Mutating a minibinder against a YgiT-type zinc finger protein

The target was a YgiT-type zinc finger protein from Aggregatilinea.

Target sequence: MATCTVCGGKMKSAREDVVRVIEGQPVRVLDLSVNKCTVCGAITLKRWFSLKEIDAMLQDRLKHTQFDAITWEQLISEYALPAMMIM

Starting binder sequence: SRMGESLRVMREVFRKNGKKMSAKELAAEAKKELKRQLGMSDEEASNAAEDFEKIAEKAQKLLRALQ

This is the structural model for those sequences.
Amino acid sequence: MATCTVCGGKMKSAREDVVRVIEGQPVRVLDLSVNKCTVCGAITLKRWFSLKEIDAMLQDRLKHTQFDAITWEQLISEYALPAMMIM
Amino acid sequence: SRMGESLRVMREVFRKNGKKMSAKELAAEAKKELKRQLGMSDEEASNAAEDFEKIAEKAQKLLRALQ
């Protein structure tokens, strides 16, 4: 059960756009599944991935393509899909 | 839970079952294996499985297109 570390309120699942700054460039990760406090609005990520891992994926993608936004679904799928196809 | 370890479990589930299970069934199997192999809580495993369902569906569509 998730309890807000800022105010003690109840956490609920939500979808949010999250802005990351990669080497000075703002990039929006759209429609990210998060926990959000129903009282104060504080956001925490799901534990199966971290902000570090998101930043690494964004940084790698920016080496090949210019963009300012990407949905979470597209980002994680691009990262994971090649591994699923190598059977 | 580390993302890399989670993806390894997901790939294992997909390799074994990808031709015989729907994306929803694969997600259910992955949730079970994430809990068993990595000690994920039910909530963590459910979230990872939701993402996996979408990835698995795309992978299955690509495999069908290659046949």

All structures and binding outcomes described here were predicted by computer rather than measured.

The first design carried A30V/M40Y/I55V. In the starting binder, A30 in helix 2 had no steady target contact, the loop residue M40 grazed target W48, and I55 in helix 3 rested against target A80. With these mutations, the complex was predicted to be less stable. Y40 lay against target W48 and V55 met target S77, A80, L81 and M84, but these added contacts did not explain the decline. The starting binder remained the working design.

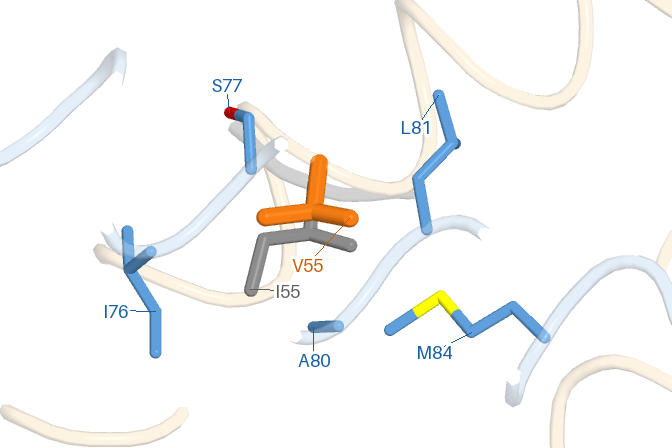
I55V beside target S77, A80, L81 and M84, with the old side chain gray, the new one orange and target residues blue. Each close-up shows one of several predicted models, with close polar atoms joined by dashes; the text follows the consensus of the predictions, so the two can differ.

The next design combined R15L/I55V/A59G. Binder R15 in helix 1 had touched target M87, I55 had met target A80, and A59 in helix 3 had brushed target L81, M84 and M85. According to the prediction, the mutations made the binder better at holding the target, and this became the working design. L15 now lay on target P82, V55 sat among target I76, S77 and L81, and binder R2 gained a backbone hydrogen bond to target E53. Smaller residues on helix 3 may have let the binder settle differently, while leucine suited the nonpolar proline ring.

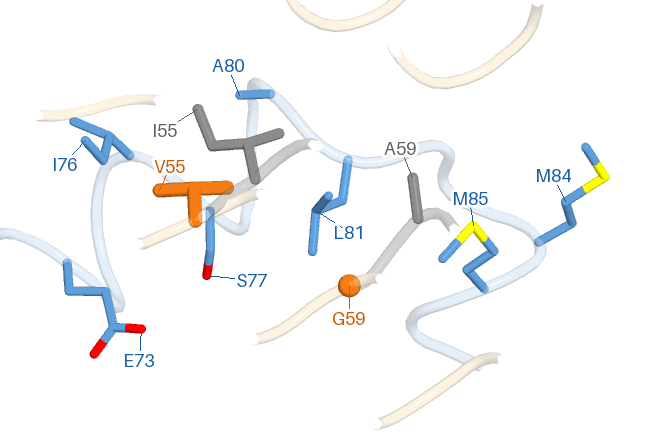
I55V and A59G near target I76, S77, A80, L81, M84 and M85.

L7V/R11A/F52M changed two positions in helix 1 and one in helix 3. L7 had contacted target W48 and Y79, R11 had hydrogen-bonded to the target Y79 backbone and lain along A80 to P82, and F52 had grazed target A80. The mutations compromised predicted affinity. All three new residues found partners, but V7 missed target W48 and A11 could not make arginine's hydrogen bond. Those losses may have outweighed new contacts with target M84.

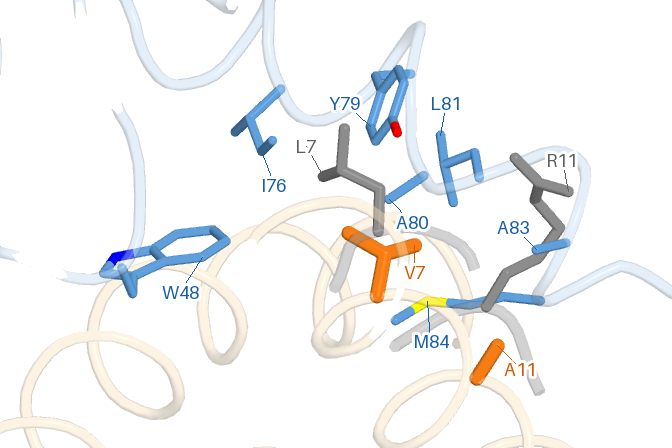
L7V and R11A with target W48, Y79, A80, A83 and M84.

In M10F/D51A/L63K, the replaced M10 had touched target W48 and A80, and L63 target M85. D51 in helix 3 had formed a salt bridge with target R15 and hydrogen bonds to target S33, W48 and W72. For this variant, the interface was predicted to bind worse. A51 kept only its packing against target W48, F10 had no steady partner, and K63 still met target M85. Loss of the aspartate's polar network was a plausible cause, though it was not isolated.

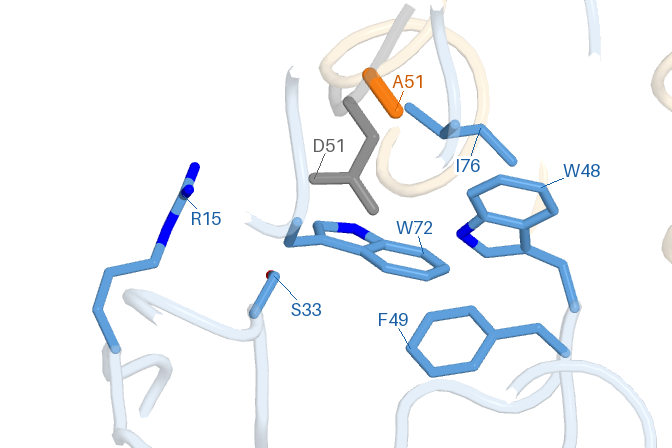
D51A among target R15, S33, W48 and W72.

L7K/E43Y/L63M replaced L7, against target W48 and Y79, and two helix 3 residues: E43, which brushed target M1, and L63, against target M85. Together they were computed to weaken binding greatly. The binder could not be placed reliably, so its new contacts were unknown. A charged lysine beside two aromatic target residues may have disrupted hydrophobic packing.

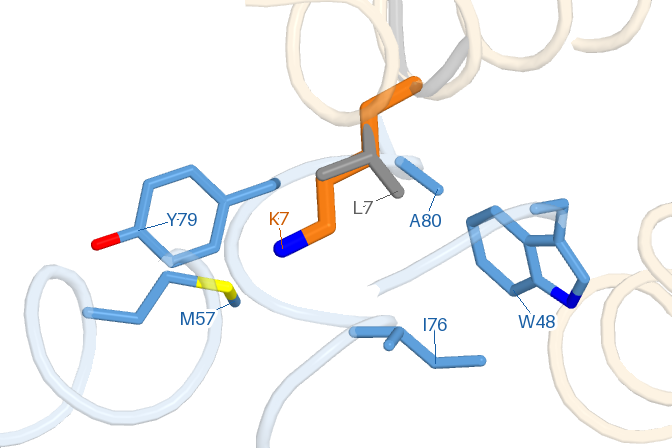
L7K laid onto the earlier design's pose, near target W48, M57, I76 and Y79.

E43K/A48L/F52L lay wholly in helix 3, where A48 had sat against target W48, while E43 and F52 had only skimmed target M1 and A80, respectively. The result was predicted to be a far looser binder than the working design, and no trustworthy arrangement of the complex emerged. Leucine may have been too bulky for alanine's place beside the tryptophan, although the other mutations could have contributed.

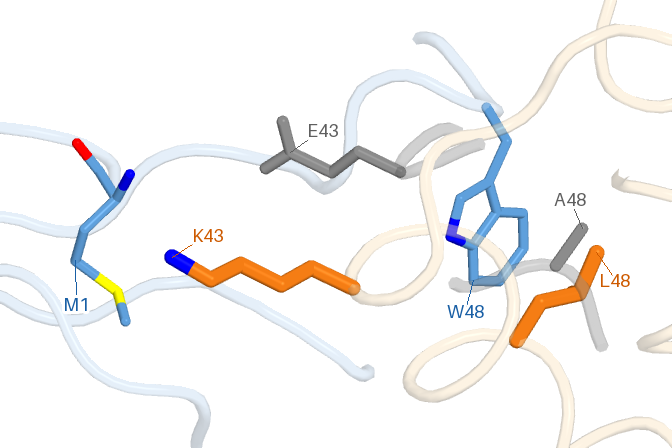
A48L and E43K with target W48 and M1.

G59A restored the original alanine where glycine lightly touched target L81 and M85. Once the binder acquired this methyl group, the modelled complex was far less stable. A59 grazed target L81 and M84, while binder R2, M3 and L7 lost contacts with target E53, W72 and W48, respectively. This single reversal suggested that the absence of a side chain at position 59 allowed the whole binder to seat favorably.

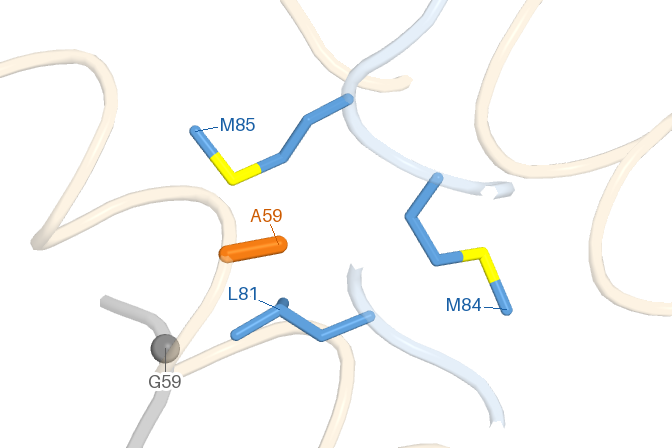
G59A beside target L81, M84 and M85.

M3N/M40F/K58T came next. M3, near the start of helix 1, had nestled among target W48, F49, E53, M57 and W72; M40 had grazed target W48, and K58 in helix 3 had hydrogen-bonded to target Q74. By prediction, the binder became much worse at holding the target, and its position was too uncertain to assign contacts. Short, polar asparagine probably suited methionine's largely hydrophobic pocket poorly, though its effect was not separated from the others.

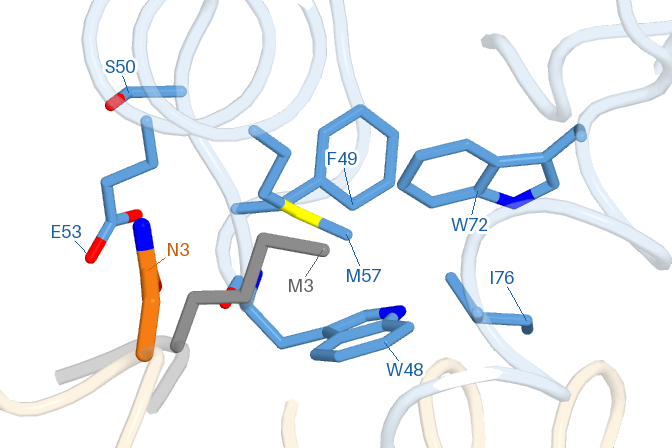
M3N laid onto the earlier design's pose, among target W48, F49, E53, M57 and W72.

S1D/M3L/E43N altered the same methionine, along with the terminal S1, which hydrogen-bonded to target E53, and E43, near target M1. These mutations severely compromised predicted affinity. D1 and N43 had no steady contacts, and L3 met target W48, E53 and Y79 but missed F49, M57 and W72. Aspartate may have repelled the target glutamate, and branched leucine may have fitted the pocket less well than flexible methionine.

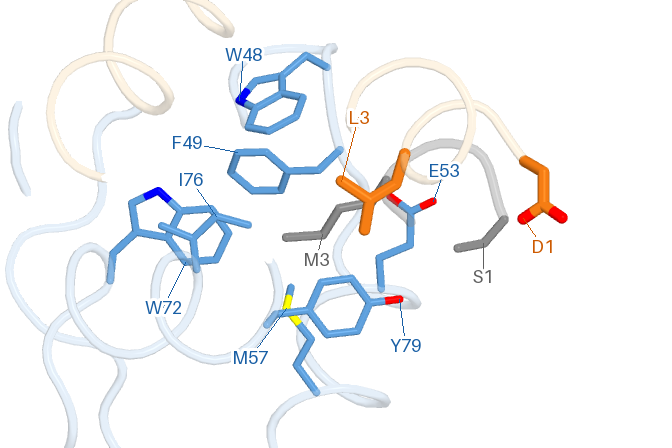
M3L and S1D with target W48, F49, E53, M57, W72 and Y79.

V13I/N17L/K54P replaced two helix 1 residues without steady target contacts and a helix 3 lysine close to the like-charged target R15. This variant's interface was expected to bind better, and it became the working design. I13 and L17 remained off the interface, P54 brushed target E73, and binder D51 and V55 gained packing against target W72 and E73, respectively. Relief of charge repulsion was a plausible reason, despite proline's tendency to disturb helices, but no mutation could be credited alone.

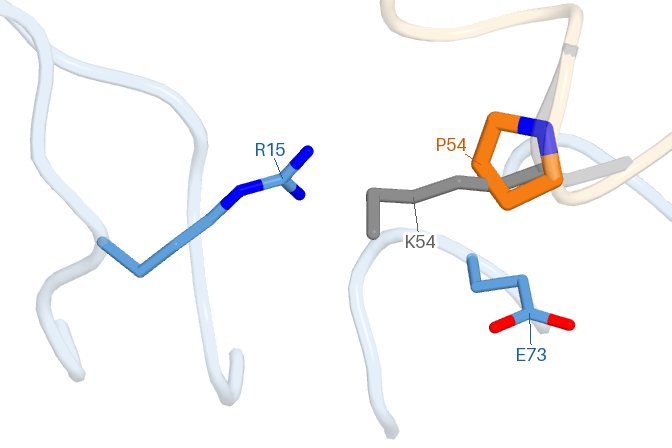
K54P near target R15 and E73.

K19E reversed the charge of a helix 1 residue with no lasting target contact. This mutation greatly weakened computed binding. E19 also stayed off the target, yet binder L7, M10 and F14 lost contact with target Y79, A80 and P82, respectively. No direct contact at position 19 explained this; altered electrostatics within the binder might have shifted the helix.

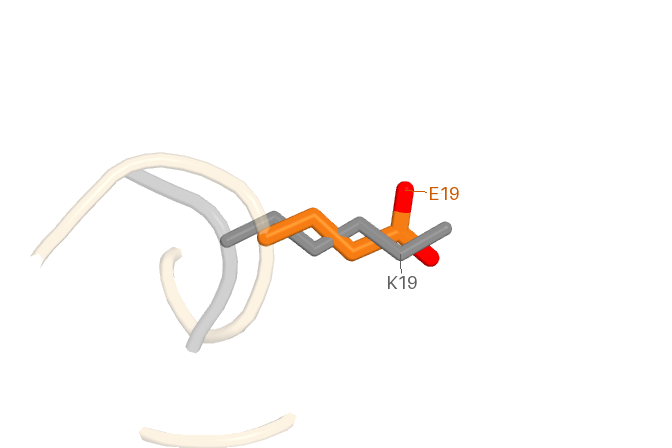
K19E, with no target residue close enough to be drawn.

In G4S/L15H/L62F, the replaced G4 had skimmed target E53, L15 had rested on target P82, and L62 in helix 3 on target M85. The resulting binder was predicted to be much looser than the working design. S4 had no steady contact, H15 moved to target M87, and F62 stayed on target M85. Binder R2 and M3 lost their backbone hydrogen bonds to target E53, suggesting that added bulk at position 4 or polarity at 15 had displaced helix 1.

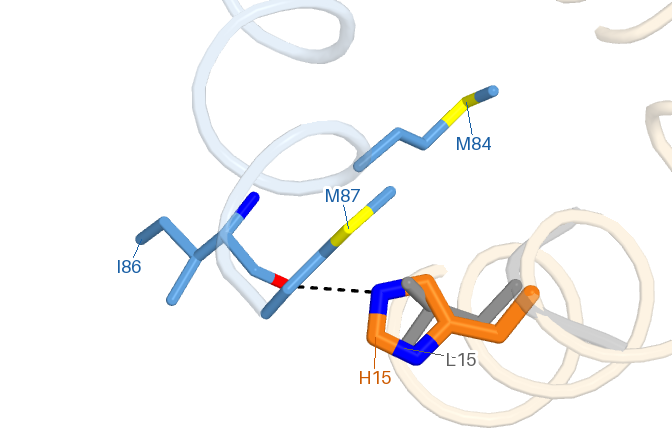
L15H with the old binder laid onto the new pose, near target M84, I86 and M87.

E5R/K16R/M40Y changed two helix 1 residues lacking steady target contacts and the loop methionine at the edge of target W48. Given these mutations, the complex was expected to be about as stable as before, and they were not kept. Y40 leaned on target W48 while binder M10 lost target A80, perhaps an even trade.

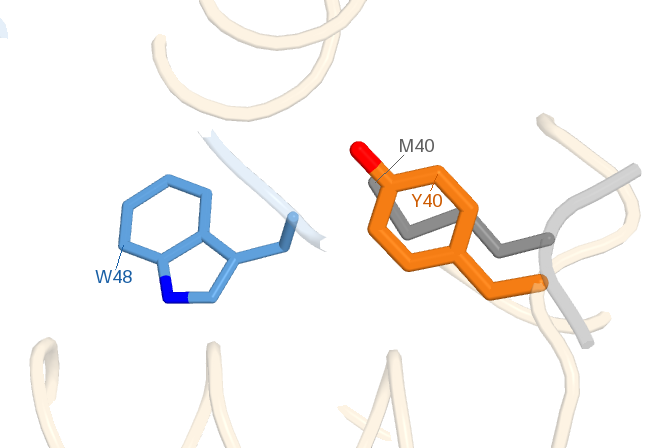
M40Y beside target W48.

A30V was then tried alone, at a helix 2 position with no steady target contact. According to the prediction, it made the binder better at holding the target, and it joined the working design. V30 remained off the interface, but binder M40 now packed against target W48, while R11 lost target P82. Valine may have adjusted the binder's internal packing. Its presence in the less favorable first design suggested that its benefit was masked there or depended on the surrounding sequence.

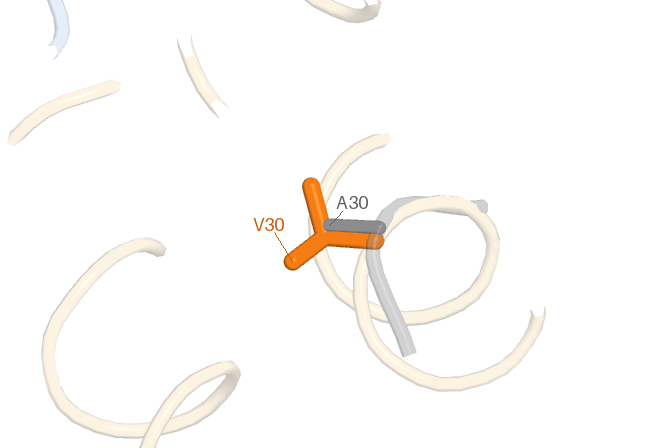
A30V, with no target residue near enough to be shown.

D51F replaced the aspartate that bonded to target R15, S33, W48 and W72. The mutation sharply compromised modelled affinity. F51 lay against target S33, W48, F49 and W72, but the salt bridge and hydrogen bonds were gone. Like the design containing D51A, this suggested that nonpolar contact could not replace that polar network.

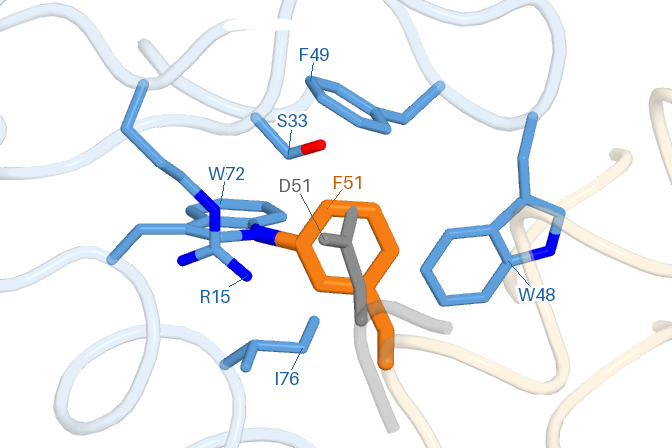
D51F among target R15, S33, W48, F49 and W72.

L63I changed a leucine near the end of helix 3 that touched target M85. For this variant, the interface was predicted to bind about the same, and the working design was retained. I63 still met target M85, which apparently accepted either hydrophobic shape.

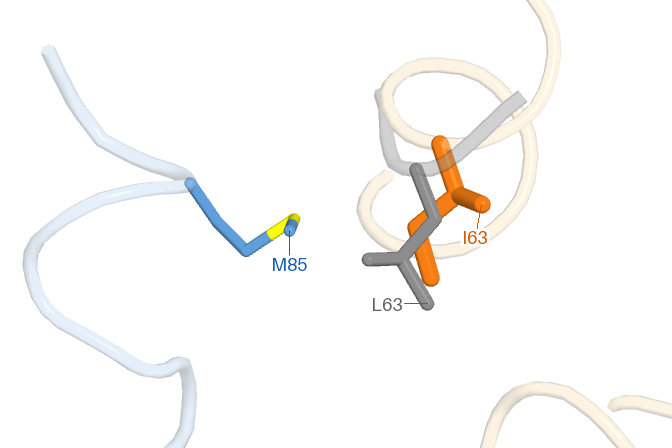
L63I beside target M85.

The best design overall carried V13I/R15L/N17L/A30V/K54P/I55V/A59G. It had a confidently modelled interface and was predicted to bind far better than the starting binder.

Final binder sequence: SRMGESLRVMREIFLKLGKKMSAKELAAEVKKELKRQLGMSDEEASNAAEDFEPVAEKGQKLLRALQ

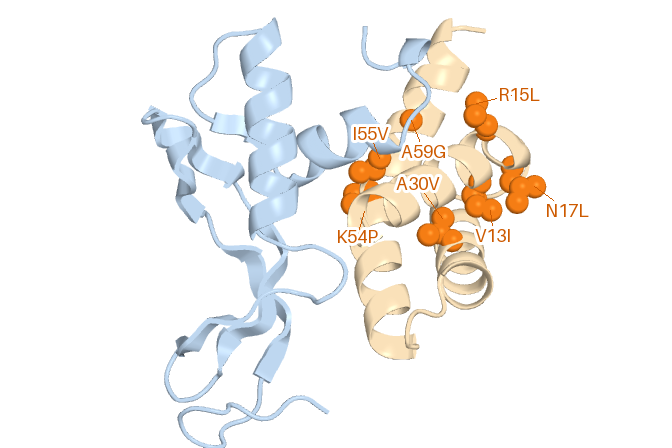
The whole final complex, with the target pale blue, the binder pale orange and side chains that differ from the start as orange spheres.

Against this target, the predictions favored hydrophobic cover for target W48: flexible methionine at binder position 3, nonpolar side chains at 7 and 10, and a small one at 48. They favored aspartate at 51 for its polar network, an amino terminus able to hydrogen-bond to target E53, and arginine at 11 to reach the target Y79 backbone. Along target I76 to M85, they favored nonpolar binder residues at 14, 15, 55 and 63 and glycine at 59, with valine at 30 helping from outside the interface. Single mutations argued against alanine at binder position 59, phenylalanine at 51 and glutamate at 19. Combined mutations argued, less directly, against polar side chains at 3 and 7, bulk at 48, negative charge near target E53 and positive charge near target R15.